The target is the YcgL domain-containing protein KDI36_19615 from Gammaproteobacteria: MSRILCDVYKSSIKADLYIYVNRAEGLDRVPEALLKQFGSPALALTFELHAERRMAREDPAVVMQNLAAHGYHLQLPPADTWHG

The starting antibody Fv, numbered sequentially along each chain, is: VH: QVQLVQSGAELKKPGSSVKVSCKASGYTFTDGHMNWVKQAPGQGLEWIGRIFPGRGRTHYNQDFKDKATLTVDKSTNTAYMELSSLRSEDTAVYYCARRSSDGRMDWGQGTLVTVSS VL: DIQMTQSPSTLSASVGDRVTITCKASENIYKSLSWYQQKPGKAPKLLIYGADSLETGVPSRFSGSGSGTDFTLTISSLQPDDFATYYCGQDTKFRSTFGQGTKVEVK

This is the structural model for those sequences.
Amino acid sequence: MSRILCDVYKSSIKADLYIYVNRAEGLDRVPEALLKQFGSPALALTFELHAERRMAREDPAVVMQNLAAHGYHLQLPPADTWHG
Amino acid sequence: QVQLVQSGAELKKPGSSVKVSCKASGYTFTDGHMNWVKQAPGQGLEWIGRIFPGRGRTHYNQDFKDKATLTVDKSTNTAYMELSSLRSEDTAVYYCARRSSDGRMDWGQGTLVTVSS
Amino acid sequence: DIQMTQSPSTLSASVGDRVTITCKASENIYKSLSWYQQKPGKAPKLLIYGADSLETGVPSRFSGSGSGTDFTLTISSLQPDDFATYYCGQDTKFRSTFGQGTKVEVK
């Protein structure tokens, strides 16, 4: 059974913006430009991610795919909090 | 299949430096992390640090922060560890080890570094 | 810094014995624990990753269990090829640490 210990970081600059990473890798694979836009990341949550994990806004399979492919998953603010 | 081939044994004098190479093949070099591990004669495994080849980000065991420097050359798929100011207690076998994102680990054959007066 | 403590340091056993090696972490490492086998003059070989996942090509007599701080490697029926030194290693976050090793030798 595939399981990923996942850390979720909150942006200090943009409300409701989060980066998910594999805890073992941390932020090492996050592009520098994205980290600059993100500000000082603050750890918000650590949890065990697997395909059957219930998540309110994110599809666990997509998160797992992004972690495997790129080393991070970006969660954008809900549409009703954007100005555009 | 993943292969990590390390440079040959080194005999060094105290105070000198050494640079150990680890050439990777059989996977995309920027996928995963390259770790370095020390094993002194008759002793256990001691983690030195790791480097992410894609961005060059490093993390070091505090005990090795002033001893080891980790670098990569993406054009040759090779990782390097340089040890400075060599002392007799630096005599050890040094391993490179590649960690995949899912926690699997592939090891090089080891490089014996001997520091002798 | 996460300390990994293995028990025992040395274990004498006979072929056919059930062998149990324990590893204790100084803080919660979830299931981020691997077991390695090493023979003299050779590199370590991965046996178990994720605390309980068997690596490809490793015999089924090897098994791992545990989570949090307490972990166990079990060899259900020791074979001649299994006399070696065993290490646990953790890699939670961006640091790795190893236990001090357990030498399994002929009784």
């Amino acid at each position: 059974m595939s399981r990923i210990l996942c850390d979720v970081y909150k942006s200090s600059i943009k409300a409701d913006l989060y980066i998910y990473v594999n805890r073992a890798e941390g932020l090492d694979r996050v592009p520098e430009a994205l980290l600059k836009q993100f500000g000082s990341p603050a750890l918000a949550l650590t949890f065990e991610l697997h395909a059957e994990r219930r998540m309110a806004r994110e599809d666990p399979a997509v998160v797992m795919q992004n972690l495997a492919a790129h080393g991070y998953h970006l969660q954008l603010p809900p549409a009703d909090t954007w100005h555009g | 299949q993943v292969q990590l081939v390390q440079s040959g044994a080194e005999l060094k004098k105290p105070g000198s430096s050494v640079k150990v190479s680890c050439k990777a093949s059989g996977y995309t070099f920027t996928d995963g992390h390259m770790n370095w591990v020390k094993q002194a004669p008759g002793q256990g495994l001691e983690w030195i640090g790791r480097i992410f080849p894609g961005r060059g980000r490093t993390h070091y065991n505090q005990d090795f922060k002033d001893k080891a420097t980790l670098t990569v050359d993406k054009s040759t798929n090779t990782a390097y560890m340089e040890l400075s100011s060599l002392r007799s207690e630096d005599t050890a076998v040094y391993y490179c080890a590649r960690r995949s994102s899912d926690g699997r680990m592939d090891w090089g054959q080891g490089t014996l570094v001997t520091v002798s007066s | 810094d996460i300390q990994m403590t293995q028990s025992p340091s040395t274990l004498s056993a006979s072929v056919g014995d059930r062998v149990t090696i324990t590893c204790k972490a100084s803080e919660n490492i979830y299931k981020s624990l691997s077991w390695y086998q090493q023979k003299p003059g050779k590199a370590p070989k991965l046996l178990i990753y994720g605390a309980d996942s068997l690596e490809t090509g490793v015999p089924s007599r090897f098994s791992g269990s545990g989570s949090g701080t307490d972990f166990t490697l079990t060899i259900s029926s020791l074979q001649p090829d299994d006399f070696a030194t065993y290490y646990c290693g953790q890699d939670t976050k961006f640091r790795s640490t190893f236990g001090q090793g357990t030498k399994v030798e002929v009784k």

Every structure and outcome here comes from a model's prediction, and none from a laboratory measurement.

## Step 1: Heavy-chain 52 and 57, light-chain 92

Introduced into this binder, heavy-chain Phe52→Leu + Arg57→Glu + light-chain Thr92→Arg is a large setback for predicted binding. The model cannot place the variant reliably, so only the old contacts guide us. In CDR-H2, Phe52 rests against target Asp28 and Arg29, and Arg57 forms a salt bridge with target Glu32. In CDR-L3, Thr92 hydrogen-bonds to target Arg23. The swaps at 57 and 92 could each bring like charges together, but their effects cannot be separated. The starting design stays.

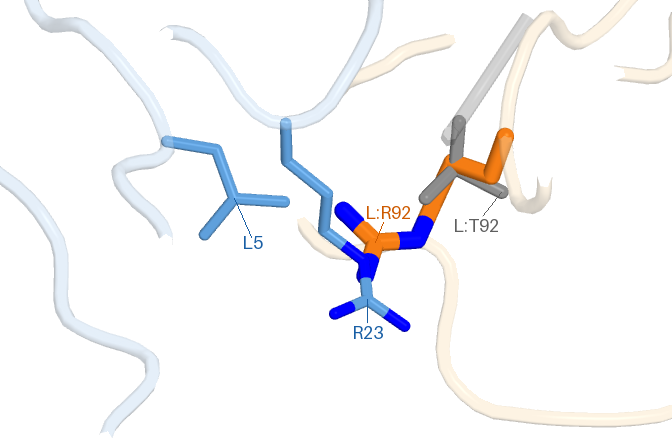
Light-chain Thr92→Arg near target Leu5 and Arg23, overlaid on the earlier pose, with the old side chain gray, the new one orange and target residues blue. Dashes in these pictures mark polar contacts in a single prediction; the text goes by what most predictions agree on, which may be fewer bonds.

## Step 2: Heavy-chain 57

Introduced into the best design so far, heavy-chain Arg57→Trp produces a large predicted loss in binding. No dependable pose emerges. The arginine lies along target Asp28 and pairs with Glu32. Tryptophan offers surface but no charge, which probably suits this acidic patch poorly.

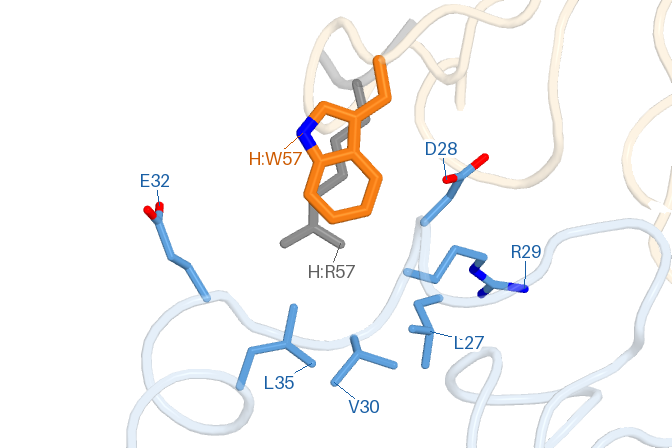
Heavy-chain Arg57→Trp near target Asp28 and Glu32.

## Step 3: Heavy-chain 50 and 52, light-chain 93

Given heavy-chain Arg50→Trp + Phe52→Met + light-chain Lys93→Arg, the model expects greatly diminished binding. The new contacts are uncertain. Heavy-chain Arg50 normally forms a salt bridge with target Asp28 and hydrogen-bonds to the backbone of Ala24 and Glu25, a combination tryptophan cannot reproduce. That is a plausible cause, though Met52 also removes an aromatic ring. Light-chain Arg93 would keep a positive charge beside target Arg23.

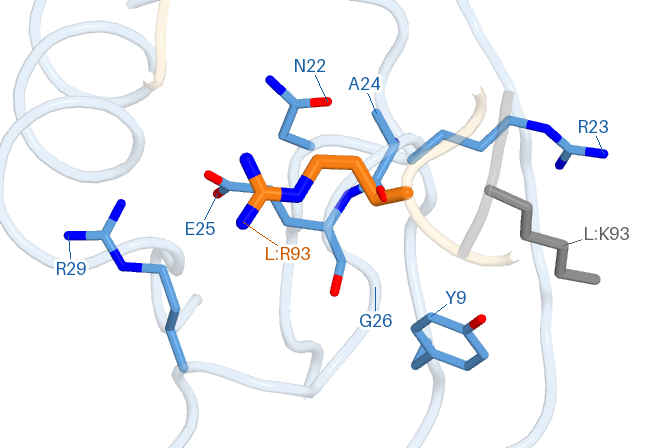
Light-chain Lys93→Arg near target Arg23 and Ala24, overlaid on the earlier pose.

## Step 4: Heavy-chain 52, 55 and 57

The predicted grip of the heavy-chain Phe52→Tyr + Arg55→Ala + Arg57→Val variant loosens sharply. Its position on the target is unresolved. Arg55 in CDR-H2 normally lies against target Val30 and Pro31, a reminder that arginine supplies a long packing surface as well as a charge. Shortening both arginines probably sacrifices this contact and the salt bridge to target Glu32.

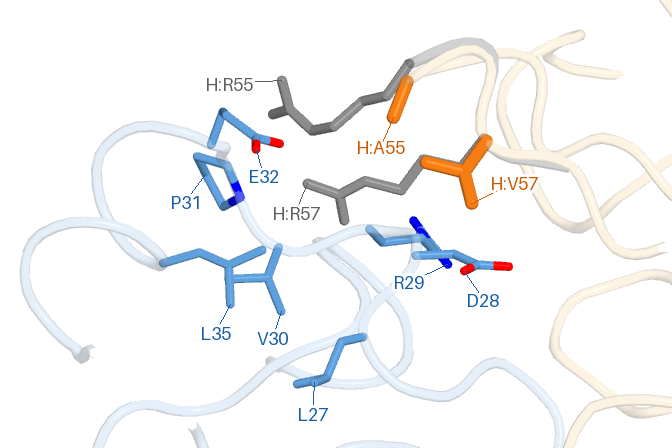
Heavy-chain Arg57→Val + Arg55→Ala near target Asp28 through Glu32, overlaid on the earlier pose.

## Step 5: Heavy-chain 101

In this binder, heavy-chain Ser101→Asp is a setback for predicted binding. Ser101, in CDR-H3, hydrogen-bonds through its backbone to target Asn22. The variant has no trustworthy pose, but a negative charge near target Glu25 may be unwelcome. The starting design remains the best so far.

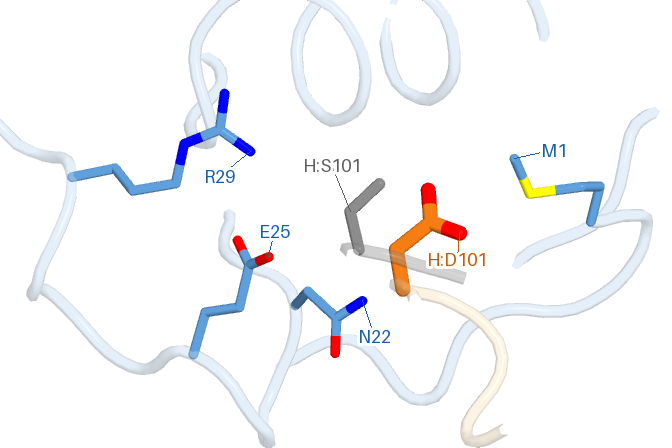
Heavy-chain Ser101→Asp near target Asn22, Glu25 and Arg29.

## Step 6: Light-chain 30, 92 and 94

Added to the best design so far, light-chain Tyr30→Trp + Thr92→Asn + Phe94→Asp produces a large predicted gain in binding. In CDR-L1, Trp30 keeps the tyrosine's contacts with target Leu5 and Thr46, and its larger ring also reaches Arg23. Asn92 preserves the hydrogen bond to target Arg23. Position 94 stays peripheral: phenylalanine grazes target Arg23 and Ala24, and aspartate only Ala24. Heavy-chain Ser101 also gains hydrogen bonds to target Glu25 and Arg29.

The broader ring is an attractive explanation, but no swap is tested alone. All three are carried forward.

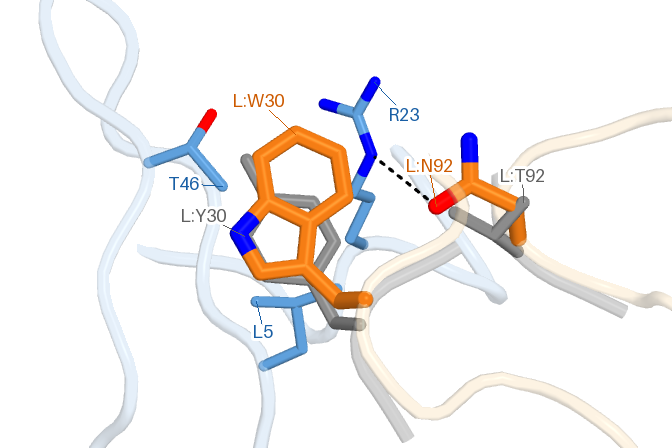
Light-chain Tyr30→Trp + Thr92→Asn near target Leu5, Arg23 and Thr46.

## Step 7: Light-chain 92

Given light-chain Asn92→Trp, the model expects much weaker binding. It finds no convincing pose. Threonine and asparagine both hydrogen-bond to target Arg23 from this position. Tryptophan lacks their side-chain oxygen and may also crowd the site.

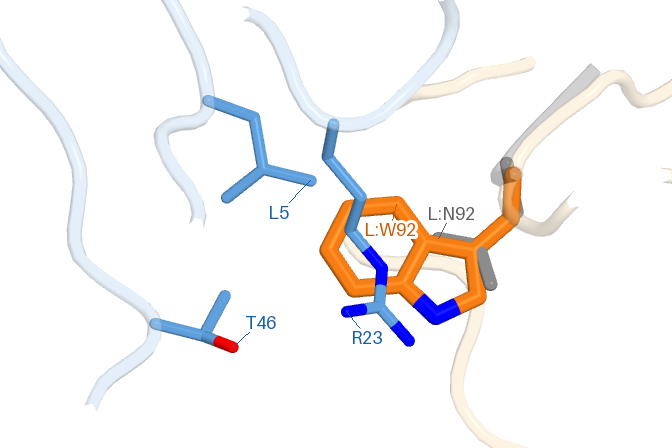
Light-chain Asn92→Trp near target Leu5, Arg23 and Thr46, overlaid on the earlier pose.

## Step 8: Heavy-chain 52, light-chain 30 and 93

The modelled grip of the heavy-chain Phe52→Tyr + light-chain Trp30→Tyr + Lys93→His variant loosens. Tyr52 keeps the ring's contacts and adds a hydrogen bond to target Arg29, while heavy-chain Ser101 loses its bond to that residue. His93 trades lysine's packing and like-charge pairing with target Arg23 for a hydrogen bond between backbones. Tyr30 no longer reaches target Arg23. The result fits a preference for covering that arginine, without proving it.

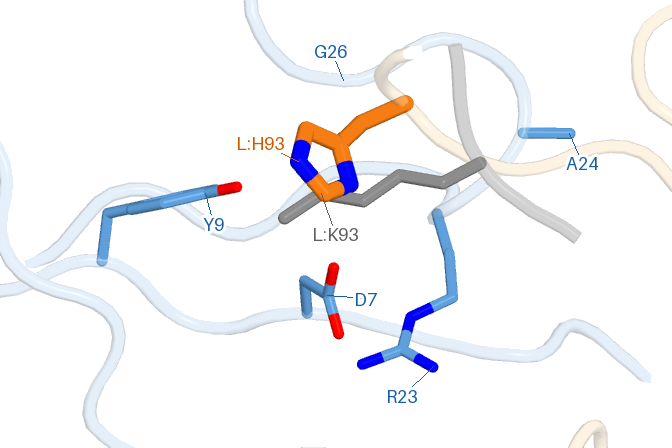
Light-chain Lys93→His near target Arg23 and Ala24.

## Step 9: Heavy-chain 55

Introduced into this binder, heavy-chain Arg55→Ile is a major setback for predicted binding. The variant cannot be placed with confidence. Isoleucine might seem a natural partner for target Val30 and Pro31, which the arginine touches, but greasiness is evidently not enough. Reach or positive charge probably matters too.

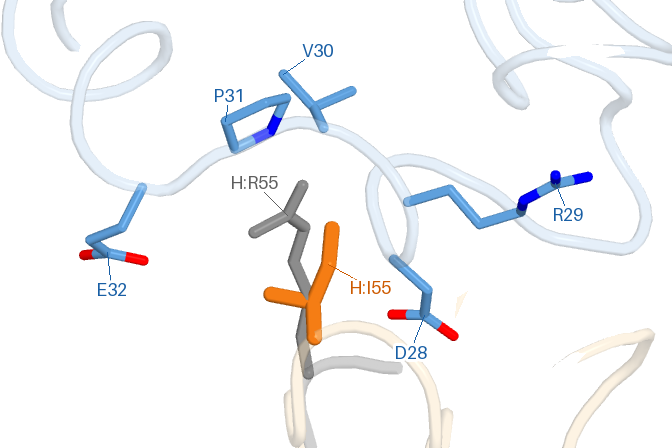
Heavy-chain Arg55→Ile near target Arg29, Val30 and Pro31.

## Step 10: Heavy-chain 57, light-chain 32 and 94

In the best design so far, heavy-chain Arg57→Leu + light-chain Ser32→Lys + Asp94→Glu produces a steep predicted loss in binding. The pose is again uncertain. Before the swaps, light-chain Ser32 and Asp94 only brush target Leu5 and Ala24, respectively. Heavy-chain Arg57, by contrast, hydrogen-bonds to the backbone of target Leu27, Asp28 and Val30 as well as pairing with Glu32. Leucine can do neither, making it the leading suspect.

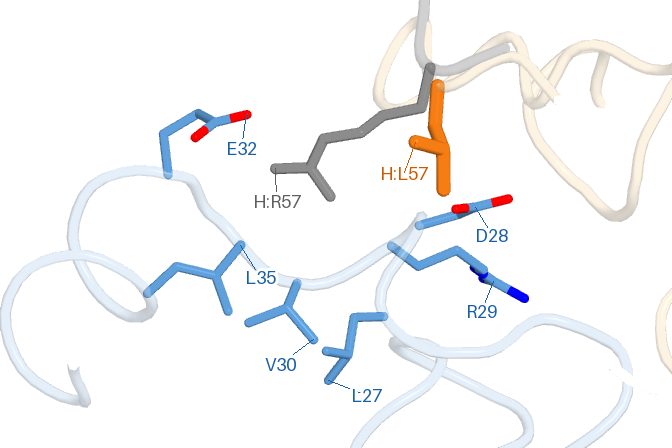
Heavy-chain Arg57→Leu near target Leu27, Asp28, Val30 and Glu32, overlaid on the earlier pose.

## Step 11: Heavy-chain 32, 57 and 101

Given heavy-chain Gly32→Met + Arg57→Phe + Ser101→Asp, the model expects severely diminished binding. Phe57 still leans on target Asp28, but the backbone hydrogen bonds and salt bridge are gone. Asp101 keeps its backbone bond to target Asn22 and loses serine's bonds to Glu25 and Arg29. In CDR-H1, Gly32 skims target Glu25, whereas Met32 makes no lasting contact.

Elsewhere, light-chain Asn92 and Lys93 lose contacts with target Arg23, and light-chain Lys31 and Asp52 approach target Arg3. Heavy-chain Arg55 exchanges packing against target Val30 for a bond to its backbone. The lost polar contacts probably outweigh these additions.

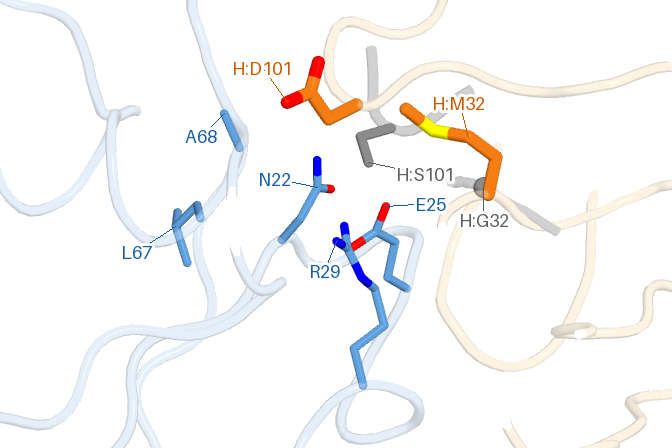
Heavy-chain Ser101→Asp + Gly32→Met, with target Asn22, Glu25 and Arg29.

## Step 12: Heavy-chain 55

The computed grip of the heavy-chain Arg55→Gln variant loosens greatly. Glutamine touches target Arg29 instead of Val30 and Pro31. Heavy-chain His33 loses its contact with target Glu25 and its hydrogen bond to Asp28, although heavy-chain Phe52 and His59 pick up packing against those respective residues. With isoleucine also faring poorly, arginine's length and charge may help seat the whole heavy-chain surface.

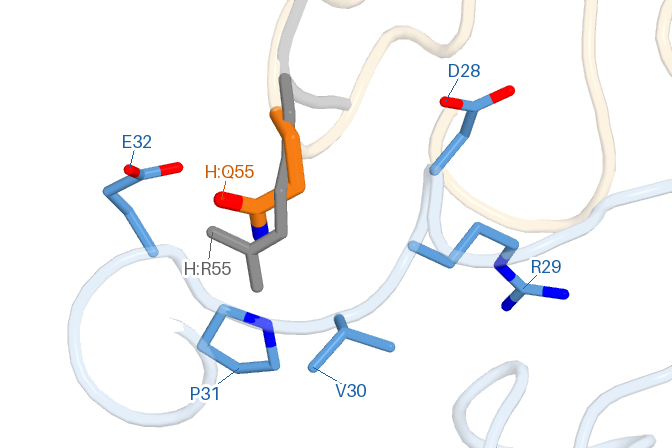
Heavy-chain Arg55→Gln near target Arg29, Val30 and Pro31.

## Step 13: Light-chain 92

In this binder, light-chain Asn92→Glu is a large setback for predicted binding. The hydrogen bond to target Arg23 becomes a salt bridge, which looks favorable locally. However, heavy-chain Arg50 loses its salt bridge to target Asp28 and its bond to the Ala24 backbone. The longer side chain may shift the docking, so a new charge pair must be weighed against the whole interface.

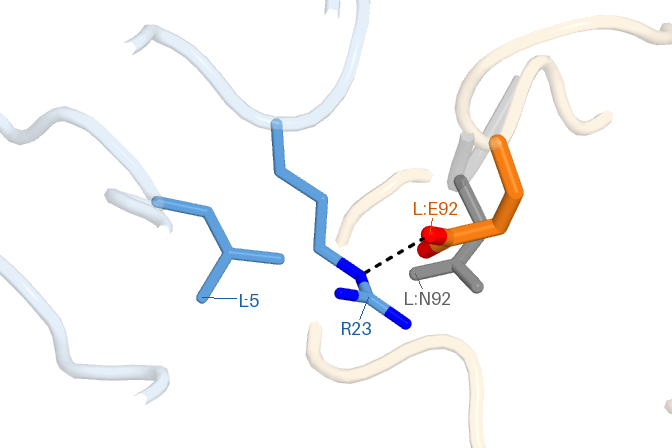
Light-chain Asn92→Glu near target Leu5 and Arg23.

## Step 14: Heavy-chain 32

Introduced into the best design so far, heavy-chain Gly32→Asn produces a predicted gain in binding. Glycine's faint touch on target Glu25 disappears, and asparagine makes no persistent target contact. Heavy-chain Arg55 now also lies against target Arg29. An indirect effect on loop shape is possible, but the contacts at position 32 do not explain the gain. Asn32 is carried forward.

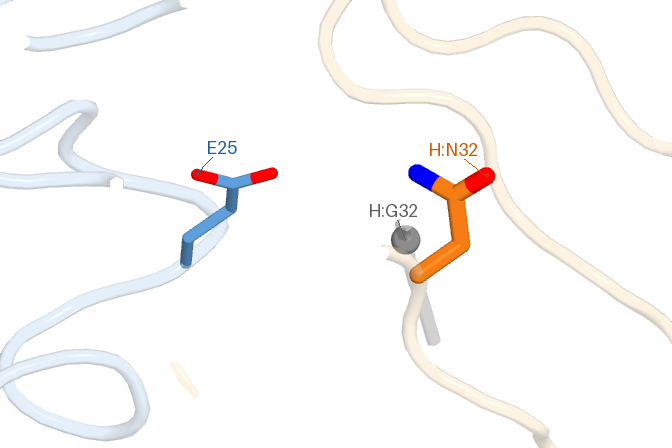
Heavy-chain Gly32→Asn near target Glu25.

## Step 15: Heavy-chain 52 and 101, light-chain 93

Given heavy-chain Phe52→Trp + Ser101→Lys + light-chain Lys93→Ser, the model expects far weaker binding. Trp52 touches target Arg29 but no longer Asp28. Lys101 keeps the backbone bond to target Asn22 and reaches Ala68, but loses the bond to Glu25 and brings positive charge near Arg29. Ser93 replaces lysine's side-chain contact with target Arg23 with a bond between backbones.

Heavy-chain Arg99 gains contact with target Ala24, but heavy-chain Arg55 stops packing against target Arg29, Val30 and Pro31. Any of these losses could contribute.

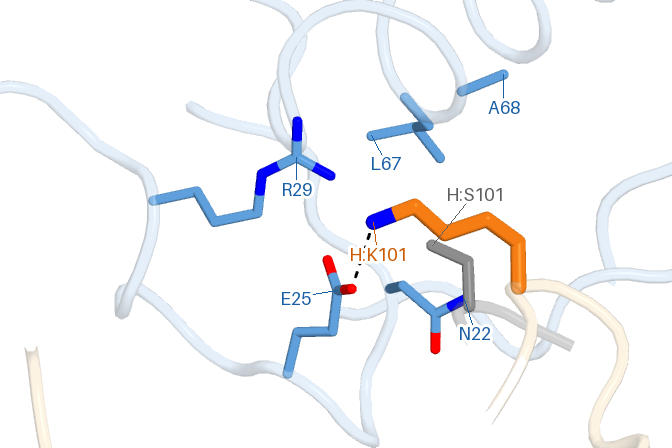
Heavy-chain Ser101→Lys near target Asn22, Glu25, Arg29 and Ala68.

## What this target wants

The best design overall combines light-chain Tyr30→Trp + Thr92→Asn + Phe94→Asp with heavy-chain Gly32→Asn. It has a confidently modelled interface and is predicted to bind far better than the start.

Its sequence is: VH: QVQLVQSGAELKKPGSSVKVSCKASGYTFTDNHMNWVKQAPGQGLEWIGRIFPGRGRTHYNQDFKDKATLTVDKSTNTAYMELSSLRSEDTAVYYCARRSSDGRMDWGQGTLVTVSS VL: DIQMTQSPSTLSASVGDRVTITCKASENIWKSLSWYQQKPGKAPKLLIYGADSLETGVPSRFSGSGSGTDFTLTISSLQPDDFATYYCGQDNKDRSTFGQGTKVEVK

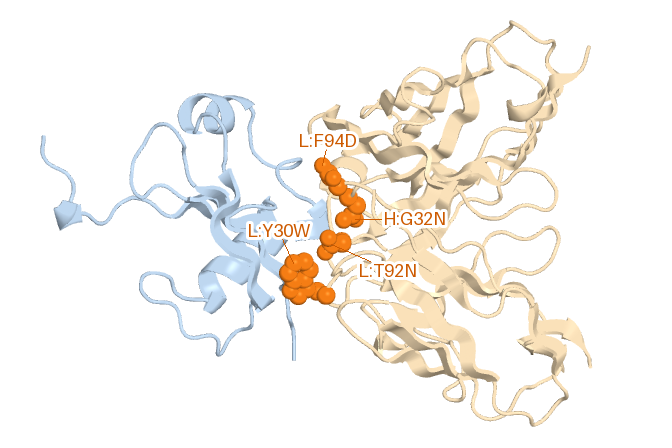
The final complex, with the target pale blue, the binder pale orange and the side chains that differ from the start as orange spheres.

The predictions favor keeping the heavy-chain residues that surround target Asp28: His33, Arg50, Phe52, Arg57 and His59. Arg50 and Arg57 combine salt bridges with hydrogen bonds to the target's backbone, while Arg55 stretches along target Arg29 to Pro31. Every variant that replaces one of these arginines fares much worse, though only positions 55 and 57 are tested alone. Small, neutral serine appears to suit heavy-chain 101, between oppositely charged target residues. Asparagine is favored at heavy-chain 32, for reasons that remain unclear.

On the light chain, the predictions favor a broad aromatic ring at 30 to cover target Leu5, Arg23 and Thr46, and a compact, neutral hydrogen-bonding side chain at 92. Asp94 belongs to the best combination, but its own contribution is unknown. They argue against bulk or charge at light-chain 92, charge at heavy-chain 101, and any new contact that comes at the cost of the network around target Asp28.